# Reading a Predicted Interface: A Minibinder and a SPASM Domain Protein

The target is a 4Fe4S-binding SPASM domain-containing protein from Sulfolobaceae.

Target sequence: MVNLRPVFIPACLANPVDGILVYIKTGFSNEVLELLKRNGGNKSGERIADISPEGIVYPDQFTPIPIGNINNLKEIWDKPNDLVGKLRERWKYVKCSHCPFFTVCNGGLRGRALVAKGDLWEKDPSCYLDEILKYLEHSPQHFHYNINENNHHNGEHNYSS

Starting minibinder sequence: EKIYRFLFSGEEAEIEVFRDADGDYQLNLRLPESGLEVRVRGLKSESEAKDQIEKLKKSAEAN

The predicted pose of the binder on its target:
Amino acid sequence: MVNLRPVFIPACLANPVDGILVYIKTGFSNEVLELLKRNGGNKSGERIADISPEGIVYPDQFTPIPIGNINNLKEIWDKPNDLVGKLRERWKYVKCSHCPFFTVCNGGLRGRALVAKGDLWEKDPSCYLDEILKYLEHSPQHFHYNINENNHHNGEHNYSS
Amino acid sequence: EKIYRFLFSGEEAEIEVFRDADGDYQLNLRLPESGLEVRVRGLKSESEAKDQIEKLKKSAEAN
């Protein structure tokens, strides 16, 4: 068995769109894209949980919706309530789930969407991907998110930012 | 920084205990076979950290 499970919380991925920008800046490196896909974005309620000093279990440190108590952690995780179940199937509920990079960001931080827009399933308000994609549509090379993505850079810069 | 290893419902588990940047104690529980990582943050003393470790161990034994 390969020990490639994600580490506790990658602190450097507070905004998964930053990783997509790295992918673009490296000339659409397939190696970078595959690393981003392996990390898989936000894993609240799927692979991580946060527990307050009082013993209250939350999906992560930013999502103020309790899902149980530390004394029942295994039961909470093995028999998820409605919220945790939806988080594990979040592609069904997050409004930007059709995004080509959804497998990279997993919808971003659900707590930011909740706090900023009052809806756990809204687009993460820190996402600036639309601006990136709009810029790429003016590129002379065709942008594809699938496995057919060309791995060489077509080298002209477009100086209209 | 201390690392505790034990069985959590038959799975090898690891708790790392350390002080965060605010000086609070933090526990990081890892269950590599299940792919679960859990943090307990905001603990103000070693005694509180030990209490949470005991709760996690008891949760592992409850079924």
């Amino acid at each position: 068995m390969v020990n490639l499970r994600p580490v506790f919380i990658p602190a450097c991925l507070a905004n998964p769109v930053d990783g997509i920008l790295v992918y673009i800046k490296t000339g659409f490196s397939n190696e970078v894209l595959e690393l981003l896909k392996r990390n898989g974005g936000n894993k609240s309620g799927e692979r991580i949980a946060d527990i307050s000093p009082e013993g209250i279990v939350y999906p992560d440190q930013f999502t103020p919706i309790p899902i149980g108590n530390i004394n029942n952690l295994k039961e909470i995780w093995d028999k998820p309530n409605d919220l945790v179940g939806k988080l594990r199937e979040r592609w069904k509920y997050v409004k930007c789930s059709h995004c080509p990079f959804f497998t990279v960001c997993n919808g971003g931080l659900r707590g930011r969407a909740l706090v900023a827009k009052g809806d756990l399933w809204e687009k993460d308000p820190s996402c600036y991907l639309d601006e990136i994609l709009k810029y790429l549509e003016h590129s002379p090379q065709h942008f594809h998110y699938n496995i057919n993505e060309n791995n060489h850079h077509n080298g002209e810069h477009n100086y209209s930012s | 920084e201390k690392i505790y290893r034990f069985l959590f419902s038959g799975e090898e588990a690891e708790i790392e205990v350390f002080r965060d940047a605010d000086g609070d104690y933090q526990l990081n529980l890892r269950l590599p076979e299940s792919g679960l990582e859990v943090r307990v943050r905001g603990l103000k003393s070693e005694s509180e950290a030990k209490d949470q470790i005991e709760k996690l161990k008891k949760s592992a034994e409850a079924n």

Every structure and every effect on binding described here is computed by a structure prediction model; none has been measured in a laboratory.

## p.Leu36Met/p.Ser59Val

Is the p.Leu36Met/p.Ser59Val variant worth synthesizing if the goal is tighter binding? No, it is predicted to bind worse, so the parent sequence stays as it is. In the parent, the binder's Leu36, on its fourth strand, packs against the target's Ile48 and Trp77. Ser59, on the binder's helix, packs on target Asn71 and hydrogen-bonds through its side chain to the backbone of target Leu73. The model places neither new side chain with confidence. Valine cannot make serine's side-chain hydrogen bond, which may be part of the cost, but the paired changes cannot be separated here.

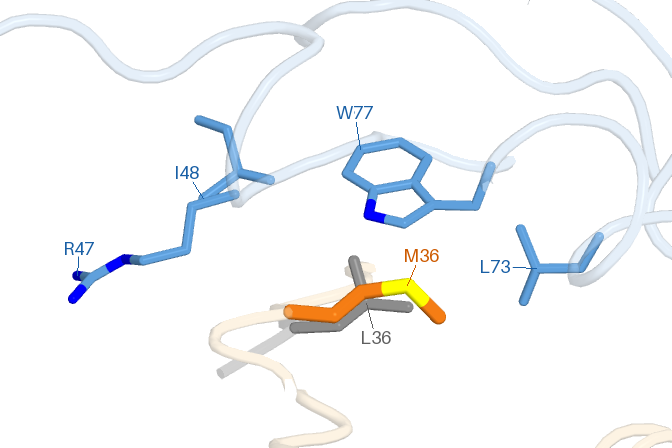
Close-up of p.Leu36Met near target residues Arg47, Ile48, Leu73 and Trp77, with the old side chain in gray, the new one in orange and the target's residues in blue. Each close-up shows one of several predicted models, with close polar atoms joined by dashes; only those that persist from model to model count as bonds in the text.

## p.Val38Thr/p.Arg39Trp

How might we characterise the effect of p.Val38Thr/p.Arg39Trp on binding to the target? Unfavourable: binding is predicted to suffer, and the parent sequence is kept. These neighbours sit on the binder's fourth strand. Val38 packs on target Ala49, Ile51 and Leu73, while Arg39 forms a salt bridge with target Asp50 and shares backbone hydrogen bonds with Ala49 and Ile51. The variant's contacts are too uncertain to read. One plausible reason is that threonine, being more polar than valine, suits those hydrophobic neighbours less well; tryptophan's bulk may contribute too.

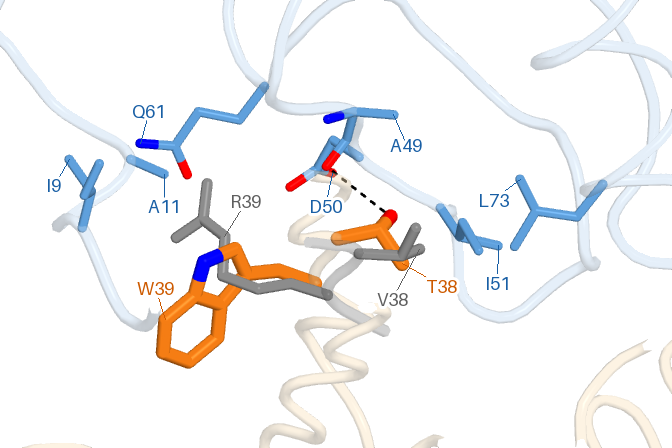
Close-up of p.Val38Thr and p.Arg39Trp with target residues Ile9, Ala11, Ala49, Asp50, Ile51, Gln61 and Leu73.

## p.Ser34Lys/p.Arg39Thr

Is p.Ser34Lys/p.Arg39Thr an upgrade over the parent sequence for binding? Yes, it is a predicted upgrade, and both changes are carried forward. Ser34, in a binder loop, has no steady contact with the target; Lys34 gains a salt bridge with target Asp78. On strand 4, Thr39 gives up arginine's salt bridge with target Asp50 but keeps the backbone hydrogen bonds to Ala49 and Ile51. The new pairing of opposite charges at Asp78 may help, though the trial does not show which change matters more.

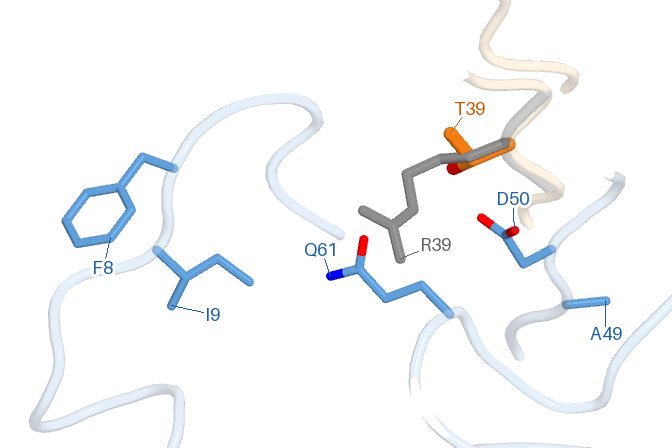
Close-up of p.Arg39Thr with target residues Phe8, Ile9, Ala49, Asp50 and Gln61.

## p.Val38Tyr/p.Gly42Val

How would we describe the impact of p.Val38Tyr/p.Gly42Val on binding? Strongly negative, most likely, so neither change is kept. Val38 now packs on target Ala49 and Ile51, and Gly42, in the loop after strand 4, only grazes target Pro53. The model gives no dependable placement for either replacement. Both new side chains are larger than the old ones, so crowding is a reasonable suspicion, but nothing here tells us which position suffers.

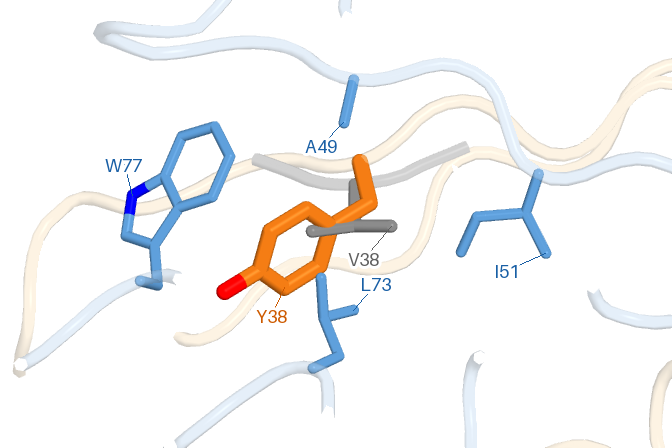
Close-up of p.Val38Tyr with target residues Ala49, Ile51, Leu73 and Trp77.

## p.Phe18Met/p.Leu56Gly

Consider a claim: the p.Phe18Met/p.Leu56Gly variant and the parent sequence bind the target about equally. True or false? False; the variant is predicted to bind far worse, and the parent sequence stands. Phe18, on the binder's second strand, packs on target Pro6. Leu56, on its helix, packs on target Ile70. Neither altered position is modelled confidently. Glycine has no side chain with which to cover Ile70, a likely loss, although removing the aromatic ring at position 18 may also count.

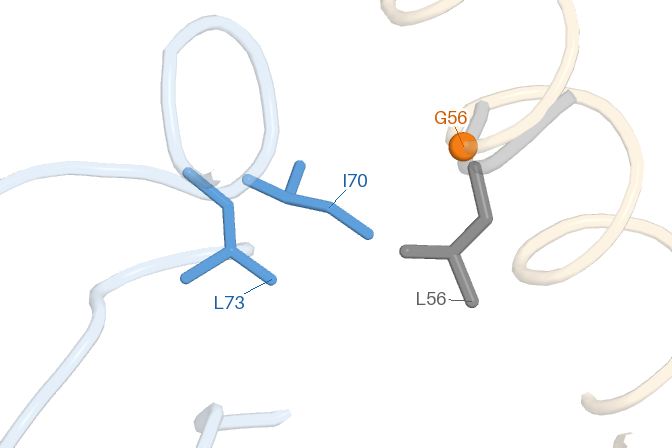
Close-up of p.Leu56Gly with target residues Ile70 and Leu73.

## p.Phe8Glu

Would swapping the parent sequence for the p.Phe8Glu variant improve our hit against the target? No, it is a large predicted setback, and phenylalanine remains. Phe8 lies on the binder's first strand and packs on target Leu73 and Lys74. A glutamate might look attractive beside a lysine, yet the model settles on no reliable position for it. A likely reason is that a charged side chain cannot replace the hydrophobic cover that phenylalanine gives Leu73. This change stands alone, so the predicted loss belongs to it.

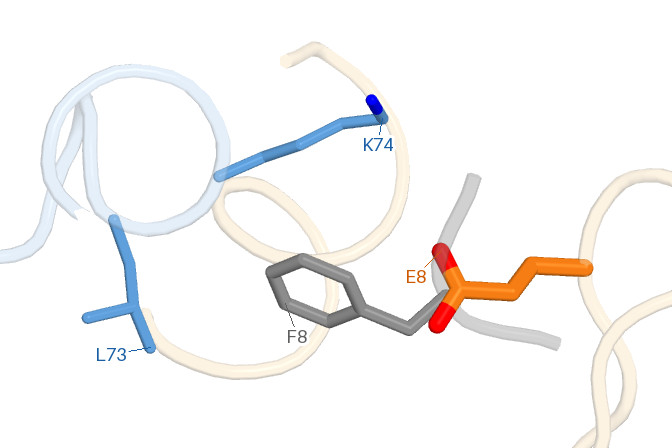
Close-up of p.Phe8Glu laid onto the earlier design's pose, with target residues Leu73 and Lys74.

## p.Val40Ile

Is the p.Val40Ile variant worth synthesizing if tighter binding is the goal? Probably not; it is predicted to bind worse, and Val40 is retained. This residue sits on strand 4 of the binder and packs on target Ile51. Isoleucine is just as greasy and only slightly larger, but its placement is uncertain in the model. With hydrophobicity preserved, the added bulk is the natural suspect: the space near Ile51 may be tight.

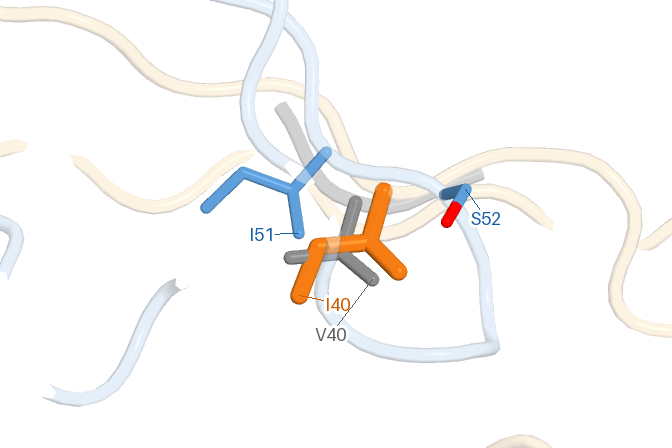
Close-up of p.Val40Ile with target residues Ile51 and Ser52.

## p.Thr39Arg/p.Gly42Tyr

How do we characterise the effect of p.Thr39Arg/p.Gly42Tyr on binding to the target? Strongly unfavourable: binding is predicted to suffer badly, and the parent sequence is unchanged. The first change restores the starting design's arginine at position 39, where Thr39 shares backbone hydrogen bonds with target Ala49 and Ile51. The second puts a large aromatic side chain where Gly42 lightly touches target Pro53. Neither new residue is confidently placed. Tyrosine's bulk in the loop may be costly, but the arginine cannot be cleared of blame.

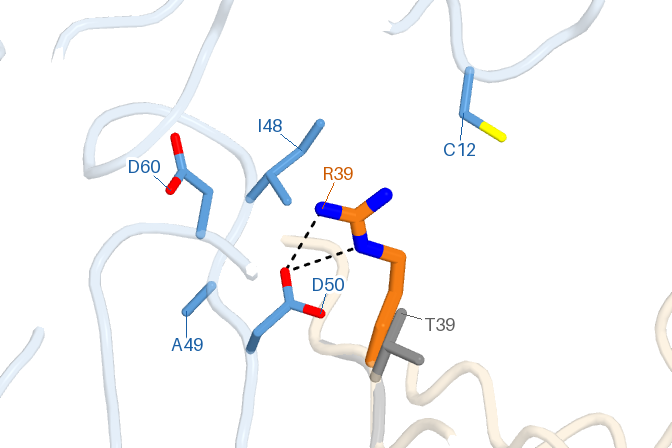
Close-up of p.Thr39Arg with target residues Cys12, Ile48, Ala49, Asp50 and Asp60.

## p.Asn28Tyr/p.Glu37Gly

Is p.Asn28Tyr/p.Glu37Gly an upgrade over the parent sequence for binding? No, it is a predicted downgrade, and neither change is adopted. Asn28, on the binder's third strand, has only a slight contact with target Pro6; Tyr28 packs on the target's Phe8 instead. On strand 4, Gly37 keeps Glu37's backbone hydrogen bonds to target Arg47 and Ala49. Binder Thr39 even gains a hydrogen bond to target Asp50. Against these gains, Lys34 loses its salt bridge with Asp78, which may help explain the result.

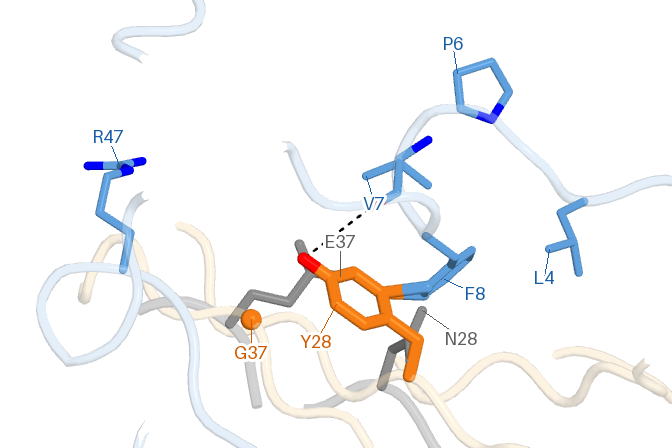
Close-up of p.Asn28Tyr and p.Glu37Gly with target residues Leu4, Pro6, Val7, Phe8 and Arg47.

## p.Phe8Ile

How would we describe the impact of p.Phe8Ile on binding? Strongly negative, most likely, so Phe8 stays. We return to the first-strand residue that packs on target Leu73 and Lys74, this time keeping it hydrophobic. The model still finds no trustworthy arrangement for the replacement. Isoleucine is greasy but smaller and not aromatic, which suggests that hydrophobicity alone is not enough here and that the ring matters.

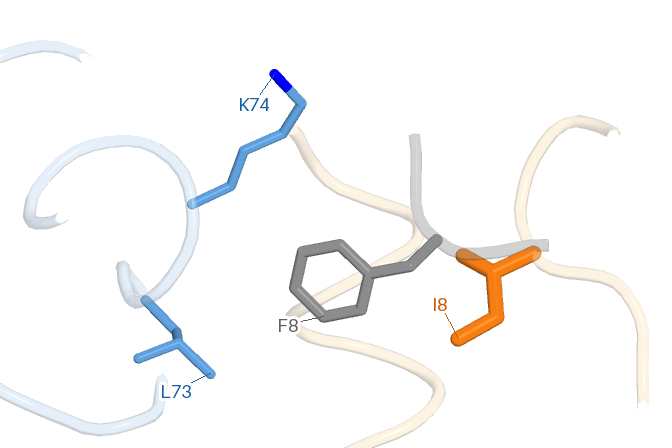
Close-up of p.Phe8Ile with target residues Leu73 and Lys74.

## p.Leu36Phe/p.Val38Met

Here is another claim: the p.Leu36Phe/p.Val38Met variant and the parent sequence bind the target about equally. True or false? False; the variant is predicted to bind worse, and the parent sequence remains. Both positions are on strand 4. Phe36 still packs on target Trp77 but trades Ile48 for Arg47. Met38 still packs on Ile51 but trades Ala49 for Leu73. The Lys34 salt bridge with Asp78 also disappears. Larger side chains may disturb the fit along this strand, though the two effects cannot be told apart.

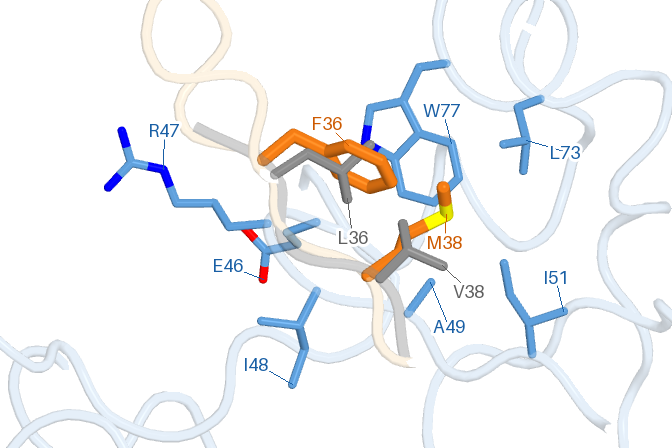
Close-up of p.Leu36Phe and p.Val38Met with target residues Glu46, Arg47, Ile48, Ala49, Ile51, Leu73 and Trp77.

## p.Arg41Trp

Would swapping the parent sequence for the p.Arg41Trp variant improve our hit against the target? No, it is a predicted setback, and Arg41 is kept. From strand 4, Arg41 forms a salt bridge with target Asp50, a hydrogen bond to Gln61 and a backbone hydrogen bond with Ile51. Trp41 packs on Asp50, Ser52 and Gln61, and its side chain hydrogen-bonds to the backbone of Ile51. Contact is plentiful, then, but the charge pairing is gone, and that is the likeliest cost.

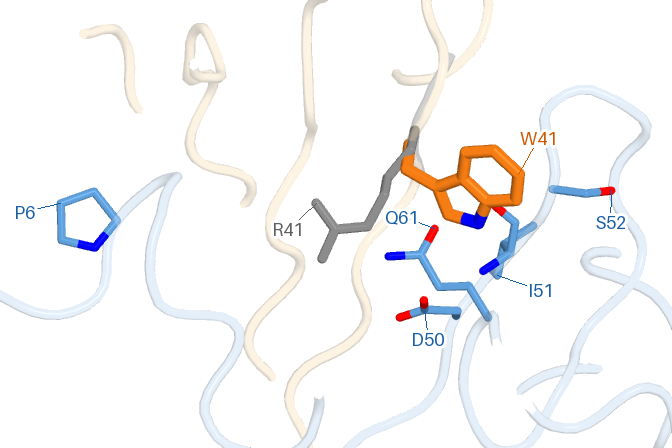
Close-up of p.Arg41Trp with target residues Pro6, Asp50, Ile51, Ser52 and Gln61.

## p.Val40Phe

Is the p.Val40Phe variant worth synthesizing if we want tighter binding? No, it is predicted to bind far worse, and the valine stays. In the parent sequence, Val40 packs on target Ile51; the model has no firm placement for phenylalanine there. The single change points to size again: a much bulkier hydrophobic side chain probably does not fit this part of strand 4.

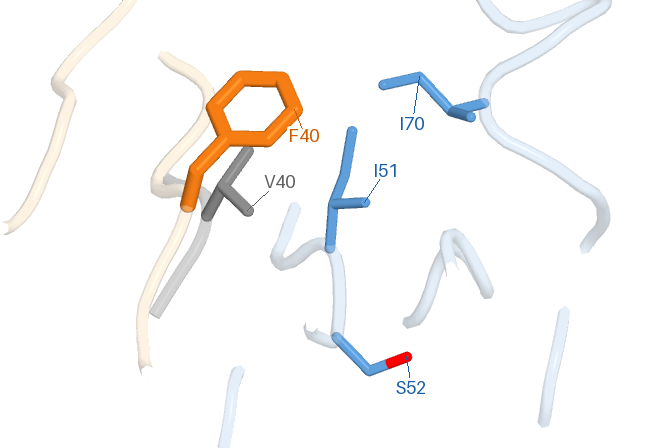
Close-up of p.Val40Phe with target residues Ile51, Ser52 and Ile70.

## p.Leu36Met/p.Leu56Ile

How do we characterise the effect of p.Leu36Met/p.Leu56Ile on binding to the target? Favourable: binding is predicted to improve, and both changes join the parent sequence. Met36, on strand 4, keeps its packing on target Trp77 and exchanges Ile48 for Arg47. On the helix, Ile56 keeps Ile70 and adds Leu73. That extra hydrophobic contact may help, but the binder's pose also shifts, so credit cannot be assigned to either change alone.

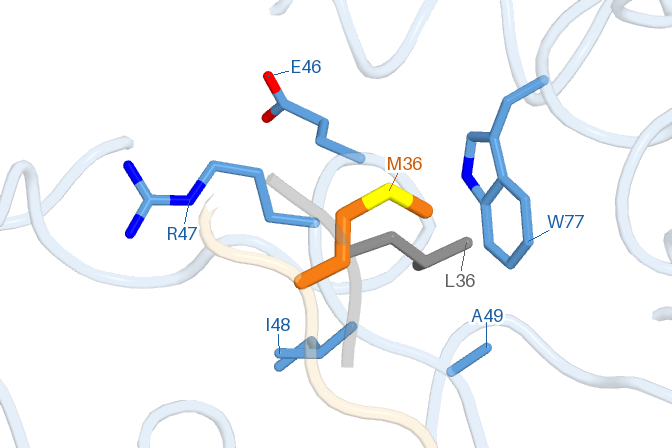
Close-up of p.Leu36Met with target residues Glu46, Arg47, Ile48, Ala49 and Trp77.

## p.Glu37Gln/p.Val40Ile

Is p.Glu37Gln/p.Val40Ile an upgrade over the parent sequence for binding? No, it is a large predicted downgrade, and both changes are dropped. Gln37 retains the backbone hydrogen bonds to target Arg47 and Ala49, and Ile40 still packs on target Ile51. The visible losses lie elsewhere: Arg41 loses its backbone hydrogen bond with Ile51, and Ile56 no longer packs on Leu73. Isoleucine's extra bulk may disturb its surroundings, but these contacts do not fully explain so large a drop.

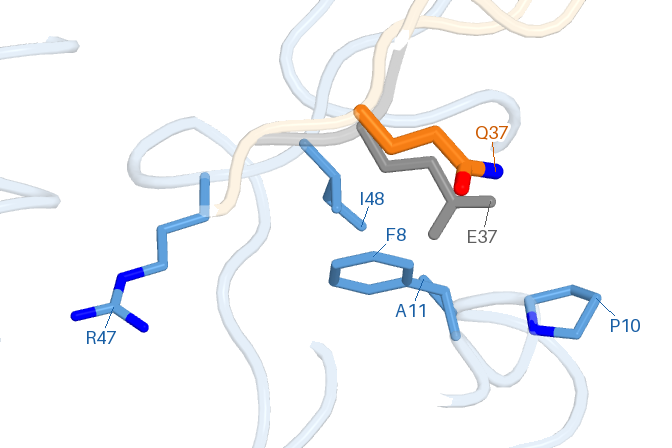
Close-up of p.Glu37Gln with target residues Phe8, Pro10, Ala11, Arg47 and Ile48.

## p.Phe8Trp

How would we describe the impact of p.Phe8Trp on binding? Positive, most likely, and tryptophan enters the parent sequence. In the shifted pose Phe8 packs only on target Leu73; Trp8 reaches both Leu73 and Lys74. Nearby, binder Ser9 exchanges packing on Lys74 for a hydrogen bond to it, Lys55 packs on Asn71, and Ser59's side chain hydrogen-bonds to the backbone of Lys74. Met36 loses Arg47, and Gln52 loses its hydrogen bond to the backbone of Pro53. The larger aromatic surface probably outweighs those losses.

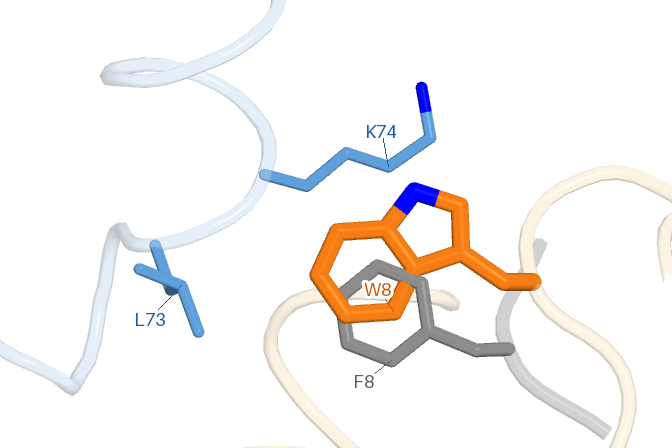
Close-up of p.Phe8Trp with target residues Leu73 and Lys74.

## The Overall Best Design

The p.Phe8Trp variant is the overall best. It also carries Lys34, Met36, Thr39 and Ile56, and is predicted to bind far better than the starting design.

Final minibinder sequence: EKIYRFLWSGEEAEIEVFRDADGDYQLNLRLPEKGMEVTVRGLKSESEAKDQIEKIKKSAEAN

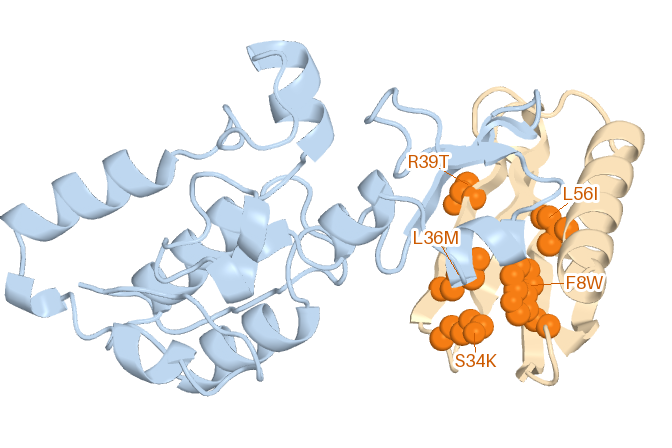
The whole final complex, with the target in pale blue, the binder in pale orange and the side chains that differ from the start shown as orange spheres.

## What This Target Wants from a Binder

What do the predictions favor? At binder position 8, a large aromatic side chain over target Leu73 and Lys74: tryptophan is favored over phenylalanine, while isoleucine and glutamate are strongly disfavored. At position 40, they favor compact valine against Ile51, and avoiding anything bulkier. At position 41, they favor arginine, which can pair with Asp50 and reach Gln61.

Other lessons are less certain because changes came together. Position 38 seems to suit valine; threonine, tyrosine and methionine all appear in losing pairs. Position 39 works with threonine while backbone hydrogen bonds hold the strand to Ala49 and Ile51. Glu37 makes similar backbone bonds to Arg47 and Ala49, but keeping those bonds did not rescue the variants that altered it. Methionine at 36 appears in both a losing and a winning pair, so its partners matter. On the helix, isoleucine at 56 covers Ile70 and Leu73, and Ser59 offers a polar side chain to the target's backbone; glycine and valine, respectively, are probably best avoided there. Bulk at Gly42 also looks risky. Lys34 arrives in a winning pair, but its salt bridge with Asp78 is absent from the final interface, so its value remains open.